Student: The target is a toxin from Clostridia, possibly a single domain of it: MPYQYVEDFLDECGKLIDARQVDPFTNNPETKATLNILGYNPRVMLQEIKELEPDTLYKGPVPDIDSKYLGNVWIFKKDIQGYVIYIKLKIRIYRHYRELFVMSFHIDRPRKN

The starting minibinder is: SDEPRLVPEARRLLRGLRRALRERAPGEDVRRLLRLIFREDPSPAAKRAVEAVLAEAEARSTSPAEREEVRDYAQYAAWLAAPDSELQ

A model of the two together, with the target as the first chain:
């Protein structure tokens, strides 16, 4: 995966956030719980996303199997306040515009074995 | 006319928003309607109209969870409608 491809995705995310073409999905229960723990409002969450560095990419692009909308999923992990925060993003494509969908913004959970 | 001058498409979307809130449509659909309304009509009149629709939904709400959901929509709408003048 070329490094500049992730940079292009993140650049577009920043532009969409600045244009307020974002669904922050903050009524996602896991995201809401995490924002409460961090003391964040949605604006601060979006600022954290704007500041994502390419080297925080964990996985992506991958197809969004359950989606009604075009767009791949990109997953980042970022250390915030001593937590590892799992950040799952997608740019949704509609007929006339695009929007950033914040699918997840929550404290990373260890897998059970 | 006394009705705020809304772009006709914004007026149609506003009726859709009122219906979506009454039917407890998925939050994704409600947030999309909010974005589309302000994209079509960024005026103060559209802001007031959206606020009125959300206030109606809050007054009608029958549970703490529904009331919290409507407050989240209102917070989102306020962010969508906020002026950019703070950037200067």
């Amino acid at each position: 995966m070329p490094y500049q491809y992730v940079e292009d995705f993140l650049d577009e995310c920043g532009k969409l956030i600045d244009a307020r073409q974002v669904d922050p999905f903050t009524n996602n229960p896991e995201t809401k719980a995490t924002l409460n723990i961090l003391g964040y409002n949605p604006r601060v969450m979006l600022q954290e996303i704007k500041e994502l560095e390419p080297d925080t990419l964990y996985k992506g692009p991958v197809p969004d199997i359950d989606s009604k909308y075009l767009g791949n999923v990109w997953i980042f992990k970022k250390d915030i306040q001593g937590y590892v925060i799992y950040i799952k993003l997608k740019i949704r494509i509609y007929r006339h515009y695009r929007e950033l969908f914040v699918m997840s913004f929550h404290i990373d959970r260890p897998r059970k074995n | 006319s006394d009705e705020p001058r809304l772009v006709p498409e914004a007026r149609r979307l506003l009726r859709g928003l009122r219906r979506a809130l009454r039917e407890r449509a998925p939050g994704e659909d409600v947030r999309r309607l909010l974005r589309l309304i302000f994209r079509e009509d960024p005026s103060p009149a559209a802001k007031r109209a959206v606020e009125a629709v959300l206030a109606e939904a809050e007054a009608r709400s029958t549970s703490p969870a529904e009331r919290e959901e409507v407050r989240d929509y209102a917070q989102y709408a306020a962010w969508l409608a906020a002026p950019d003048s703070e950037l200067q």

Tutor: All structures and binding outcomes here are computed, not measured.

Student: What's the verdict on changing the binder's E to Y at position 69, Y to F at 76 and P to W at 83?

Tutor: Unfavorable: weaker predicted binding. Y76 hydrogen-bonded to the backbone of target V22, probably through the hydroxyl that F lacks. The other two only grazed the target. The variant has no reliable pose, so the cause is uncertain.

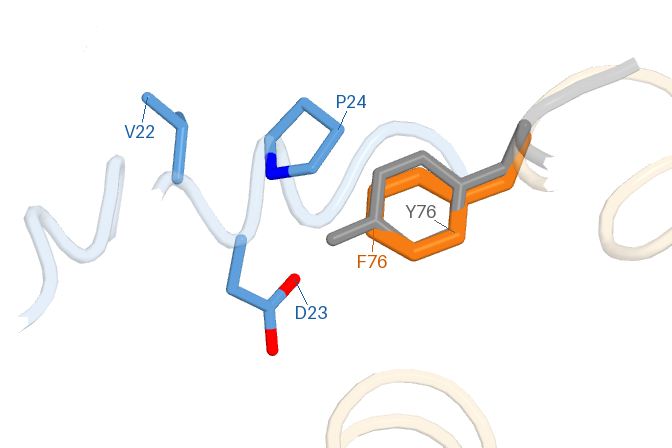
Y to F at 76, overlaid on the earlier pose near target V22, D23 and P24, with the old side chain gray, the new orange and target residues blue. Here and below, any dashes link polar atoms that lie close in one sampled model; only those that persist from model to model count as bonds in the text.

Student: Suppose E to K at 28, Y to V at 76 and L to V at 80 were introduced. What would happen?

Tutor: Predicted binding weakens greatly, with no dependable pose. E28 formed a salt bridge with target R92, which lysine might repel, and valine cannot match Y76's reach toward target P24.

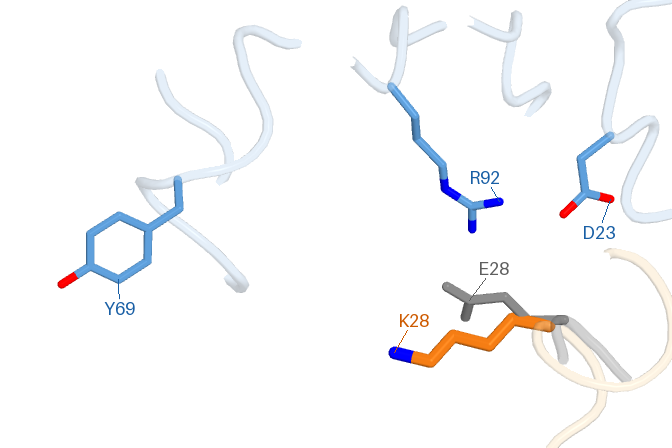
E to K at 28, with target D23, Y69 and R92.

Student: Is it true that R to I at 32, F to Y at 38 and R to H at 39 would leave binding unaffected?

Tutor: No, predicted binding rises sharply, making this the running best. R32 hydrogen-bonded to target Y69, whereas I32 packs against target Y69 and Y94, plausibly a better match for aromatic rings. H39 keeps R39's packing on target Y97 and adds a hydrogen bond. Y38 makes no lasting contact. No single change can claim the gain.

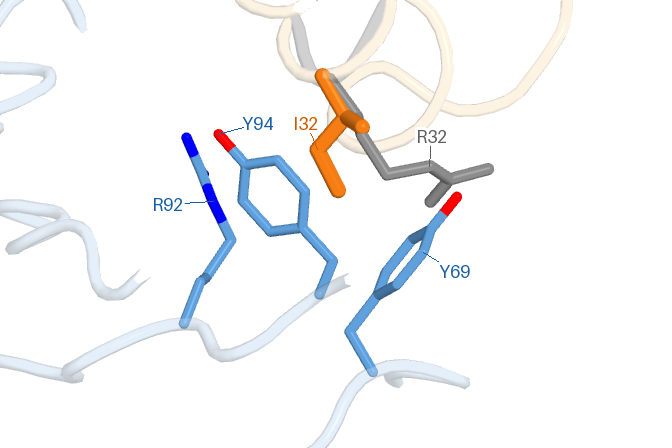
R to I at 32, the old binder overlaid on the new pose, with target Y69, R92 and Y94.

Student: With L to R at 36, would this be a poorer binder?

Tutor: Yes, a far poorer one, as modelled. L36 lay against target Y94, R95 and Y97. Arginine gains a hydrogen bond to Y94 but brings positive charge near R95, whose salt bridge with binder E9 disappears. Repulsion is a likely cause.

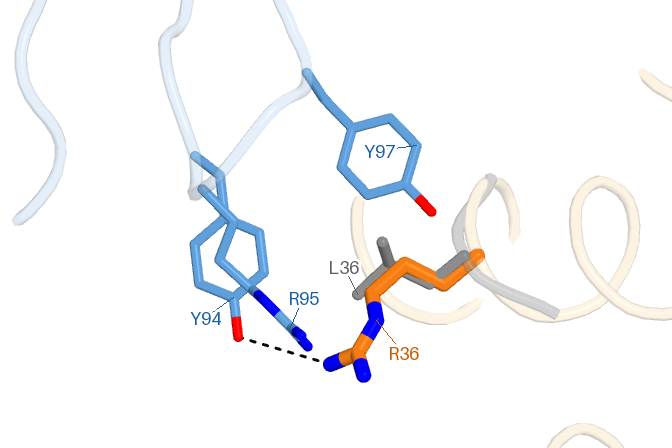
L to R at 36, with target Y94, R95 and Y97.

Student: What's the verdict on A to F at 81?

Tutor: Unfavorable: much weaker predicted binding. Alanine had no stable contact, and phenylalanine just brushes target R20. Elsewhere, binder Y38 gains packing on R20, but E28 loses its bonds to target S67 and K90, and binder R35 sits near the like-charged target R92. The harm may be indirect.

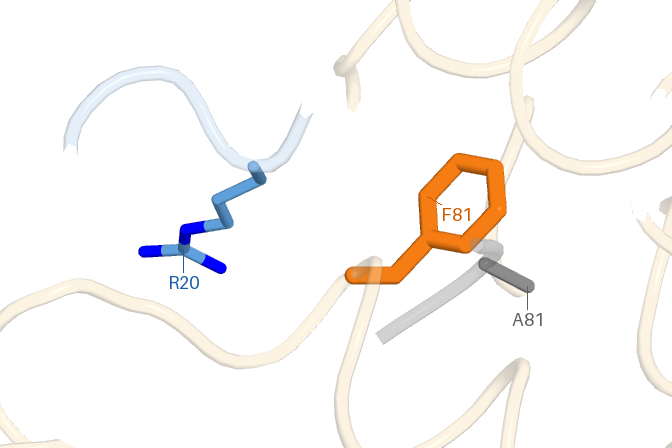
A to F at 81, with target R20.

Student: What would happen with R to W at 35, L to V at 80 and L to F at 87?

Tutor: Binding is expected to weaken greatly. R35 bonded to the backbone of target R20 and V22 and paired with target E99; tryptophan instead rests on target Y94 and Y97. V80 loses a faint touch on R20, and F87 loses a backbone hydrogen bond to target R43. Any of these could matter.

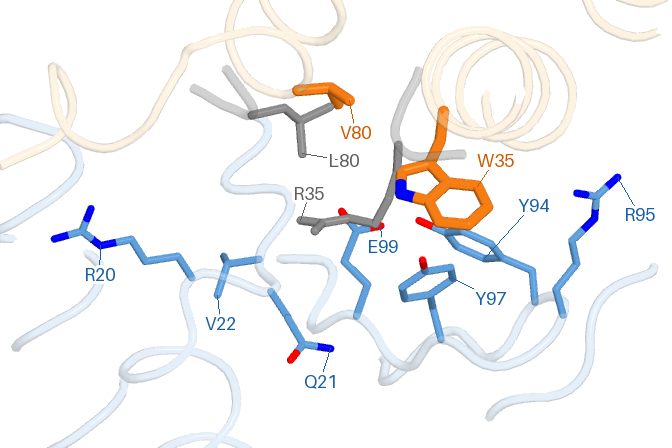
R to W at 35 and L to V at 80, with target residues including R20, Y94, Y97 and E99.

Student: Would R to G at 35, S to A at 61 and Q to E at 75 leave binding unaffected?

Tutor: No, predicted binding climbs substantially, and this becomes the running best. G35 gives up arginine's bonds and only skims target Y97 and E99. Yet binder I32 now packs on E99 and binder W79 on target R20, so removing bulk may let the helices settle. E75 gains a hydrogen bond to target N27, while 61 stays out of contact. Their shares can't be separated.

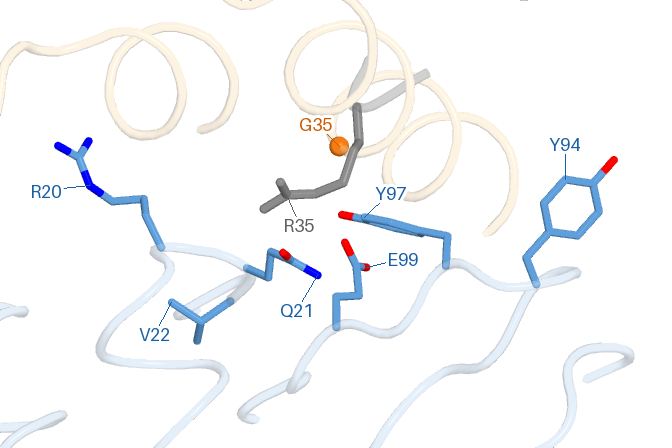
R to G at 35, with target residues including R20, V22, Y97 and E99.

Student: Suppose A to F at 81 were present now. Would this be a poorer binder?

Tutor: No, a better one by prediction, and the new running best. F81 again only brushes target R20 and binder Y38 again packs there, but now binder E75 gains a salt bridge with target K32. The contacts don't fully explain the reversal. A change's effect can depend on the surrounding sequence, here perhaps on having glycine at 35.

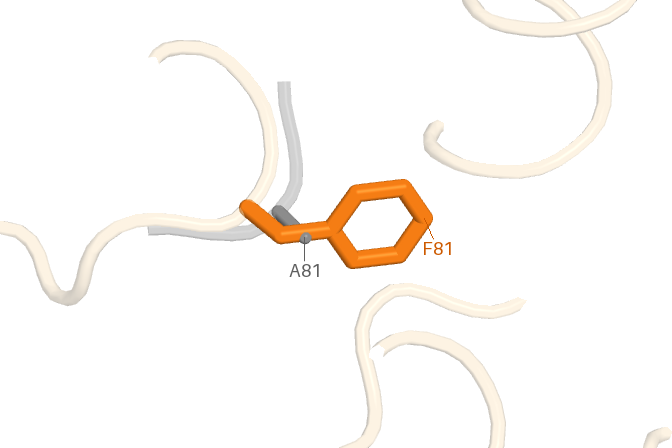
A to F at 81, with no target residue close enough to draw.

Student: What's the verdict on E to Q at 28, L to W at 80 and Q to N at 88?

Tutor: Unfavorable: much weaker predicted binding, without a trustworthy pose. E28 hydrogen-bonded to target S67, L80 packed on target R20, and Q88 lay against target N41. Lost charge, added bulk or shorter reach could each disturb those contacts.

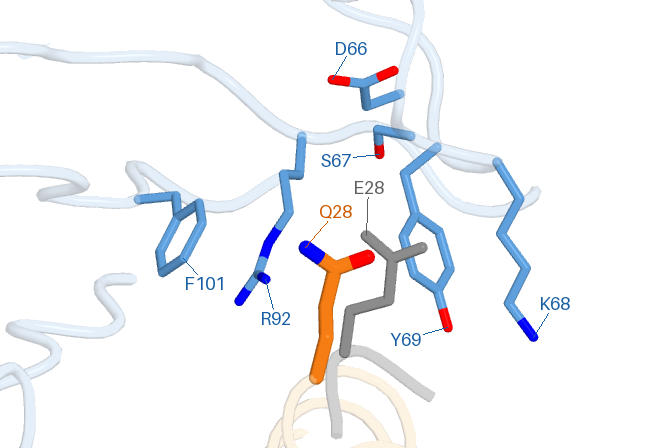
E to Q at 28, with target residues including S67, K68, Y69 and R92.

Student: Suppose we had E to L at 28, D to M at 29 and I to R at 32?

Tutor: Predicted binding falls steeply, and no convincing pose emerges. D29 formed a salt bridge with target K68, and I32 packed on target Y69 and R92. Removing two acids and adding arginine plausibly suits this positive patch badly.

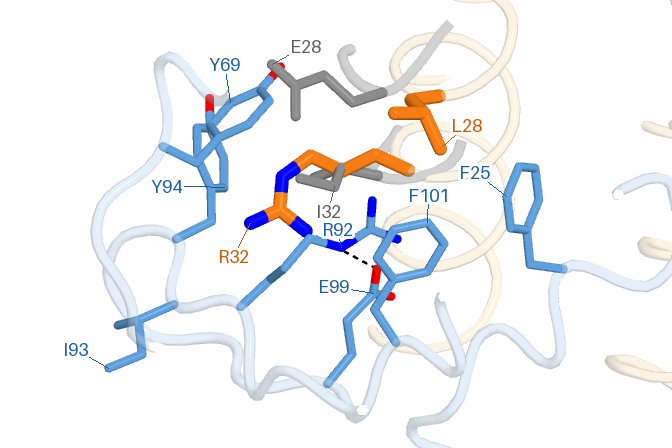
I to R at 32 and E to L at 28, with target residues including Y69, R92 and Y94.

Student: Is it true that E to A at 75 would leave binding unaffected?

Tutor: Yes, essentially unaffected in the prediction, so the running best stands. Alanine drops the salt bridge with target K32, suggesting that this pair contributes little, as is common for charges exposed to water.

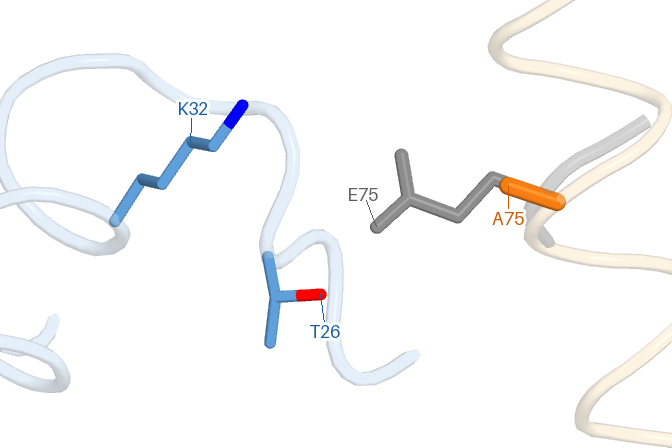
E to A at 75, with target T26 and K32.

Student: Would I to L at 32, A to Y at 82 and Q to F at 88 make a poorer binder?

Tutor: Yes, a much poorer one by prediction, with its placement unresolved. Leucine branches differently from isoleucine and may fit target Y69 and R92 less well. A82 and Q88 made backbone hydrogen bonds to target R20 and R43, respectively, which bulky rings might displace.

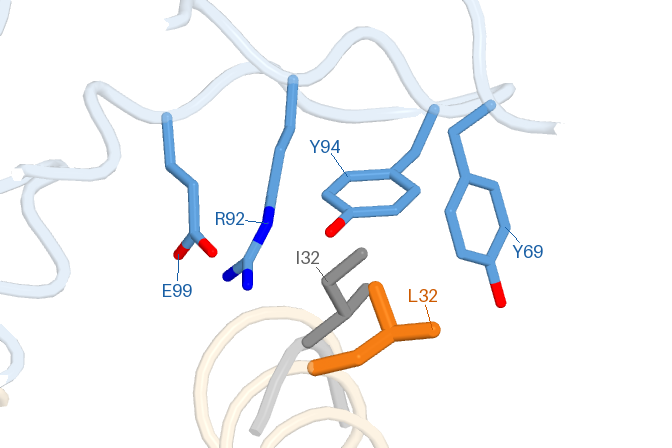
I to L at 32, with target Y69, R92, Y94 and E99.

Student: What's the verdict on R to T at 31, I to F at 32 and G to F at 35?

Tutor: Unfavorable: far weaker computed binding. T31 trades arginine's salt bridge with target D23 for a hydrogen bond and no longer reaches target N27. F32 adds packing on target Y94 and E99, and F35 on target Q21, Y97 and E99. But binder E28 leaves target S67 and Y69, so the rings may push the helix out of place.

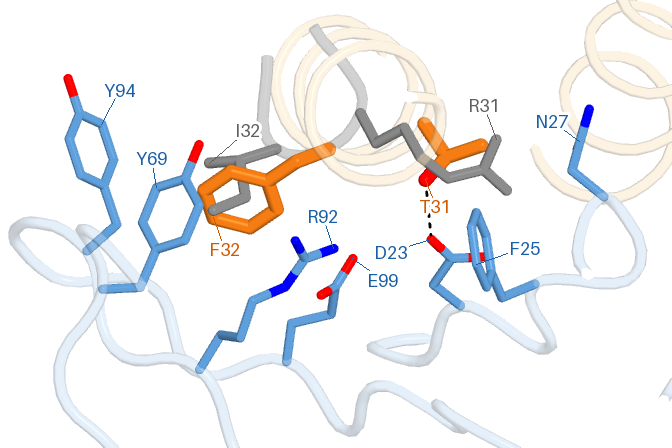
I to F at 32 and R to T at 31, with target residues including D23, F25, Y69 and R92.

Student: What would happen with L to I at 36?

Tutor: Probably little change at all in predicted binding, and leucine stays. Both pack against target Y94 and Y97, which seem to accept either nonpolar shape.

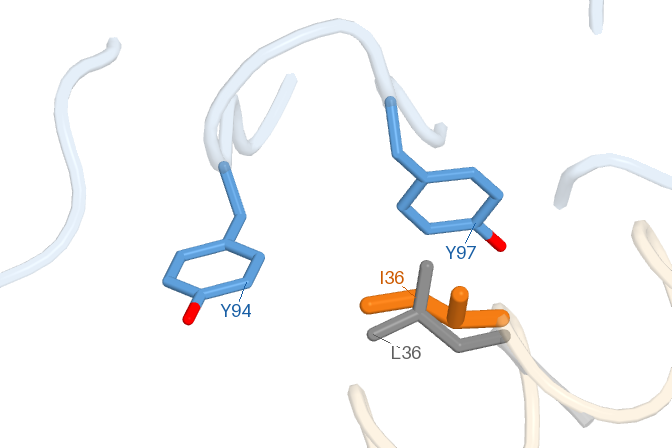
L to I at 36, with target Y94 and Y97.

Student: Would I to F at 32, H to R at 39 and E to Y at 58 leave binding unaffected?

Tutor: No, predicted binding drops sharply. F32 again spreads over more of the target, R39 adds a hydrogen bond to target Q21, and 58 remains out of contact. Meanwhile binder E28 loses packing on target S67, and binder W79 on target P42. Local gains may cost fit elsewhere.

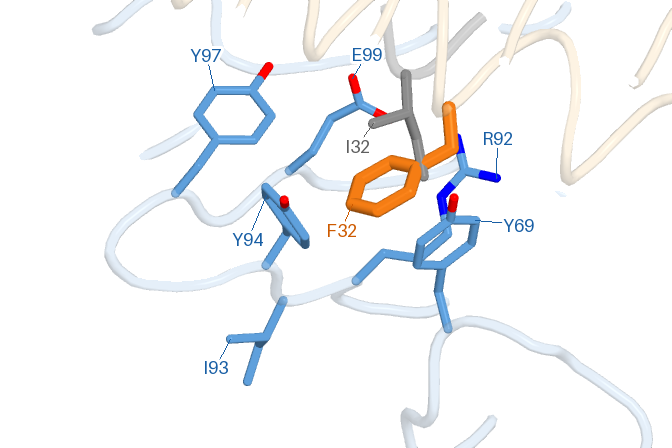
I to F at 32, with target residues including Y69, R92, Y94 and Y97.

Student: With E to K at 9, would this be a poorer binder?

Tutor: No, it is predicted to be about as good, so E9 stays. Its earlier salt bridge with target R95 is already absent from the running best, and lysine makes no lasting contact either.

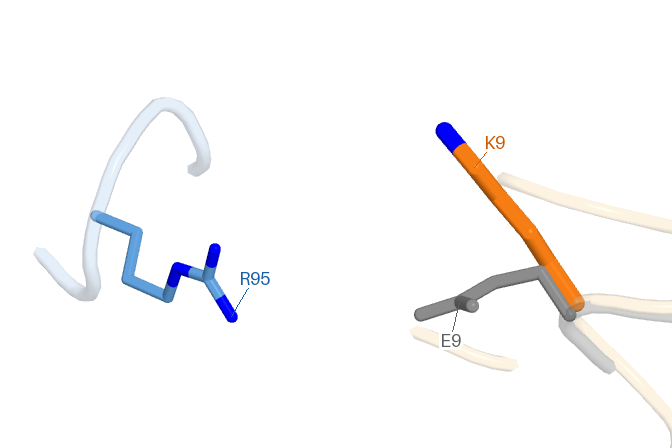
E to K at 9, with target R95.

Student: Which design comes out best overall?

Tutor: The one carrying I32, G35, Y38, H39, A61, E75 and F81. It is predicted to bind far better than the start, with a confidently modelled interface: SDEPRLVPEARRLLRGLRRALRERAPGEDVRILLGLIYHEDPSPAAKRAVEAVLAEAEARATSPAEREEVRDYAEYAAWLFAPDSELQ

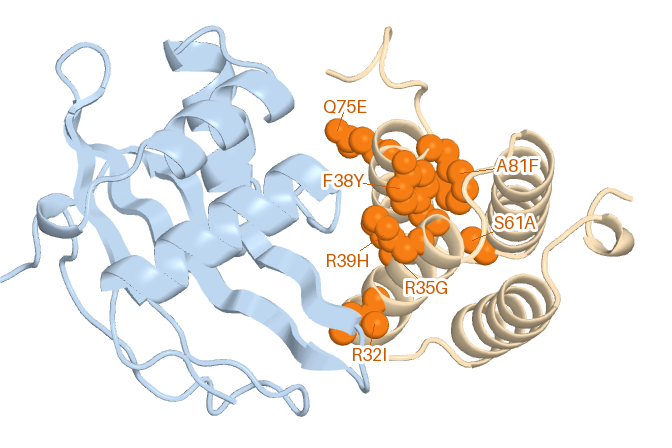
The final complex, target pale blue and binder pale orange, with side chains that differ from the start as orange spheres.

Student: So what does this target want from a binder?

Tutor: The predictions favor, along the binder's second helix, acidic E28 and D29 beside target S67, K68 and Y69, and R31 pairing with target D23. Next come isoleucine at 32 against target Y69 and R92, glycine at 35, leucine or isoleucine at 36 against target Y94 and Y97, and H39 on Y97.

From the fourth helix onward, aromatic Y76 and W79 cover the target's loop around P24. Binder Y38, W79, L80, A82, D84 and L87 surround target R20, and Q88 pairs with the backbone of target R43. F81 helps only in the later sequence, while the charges at 9 and 75 look dispensable.

The predictions argue against arginine at 36. They also caution against rings at 32 or 35 and against losing the acid at 28, though those changes appear only in combination with others.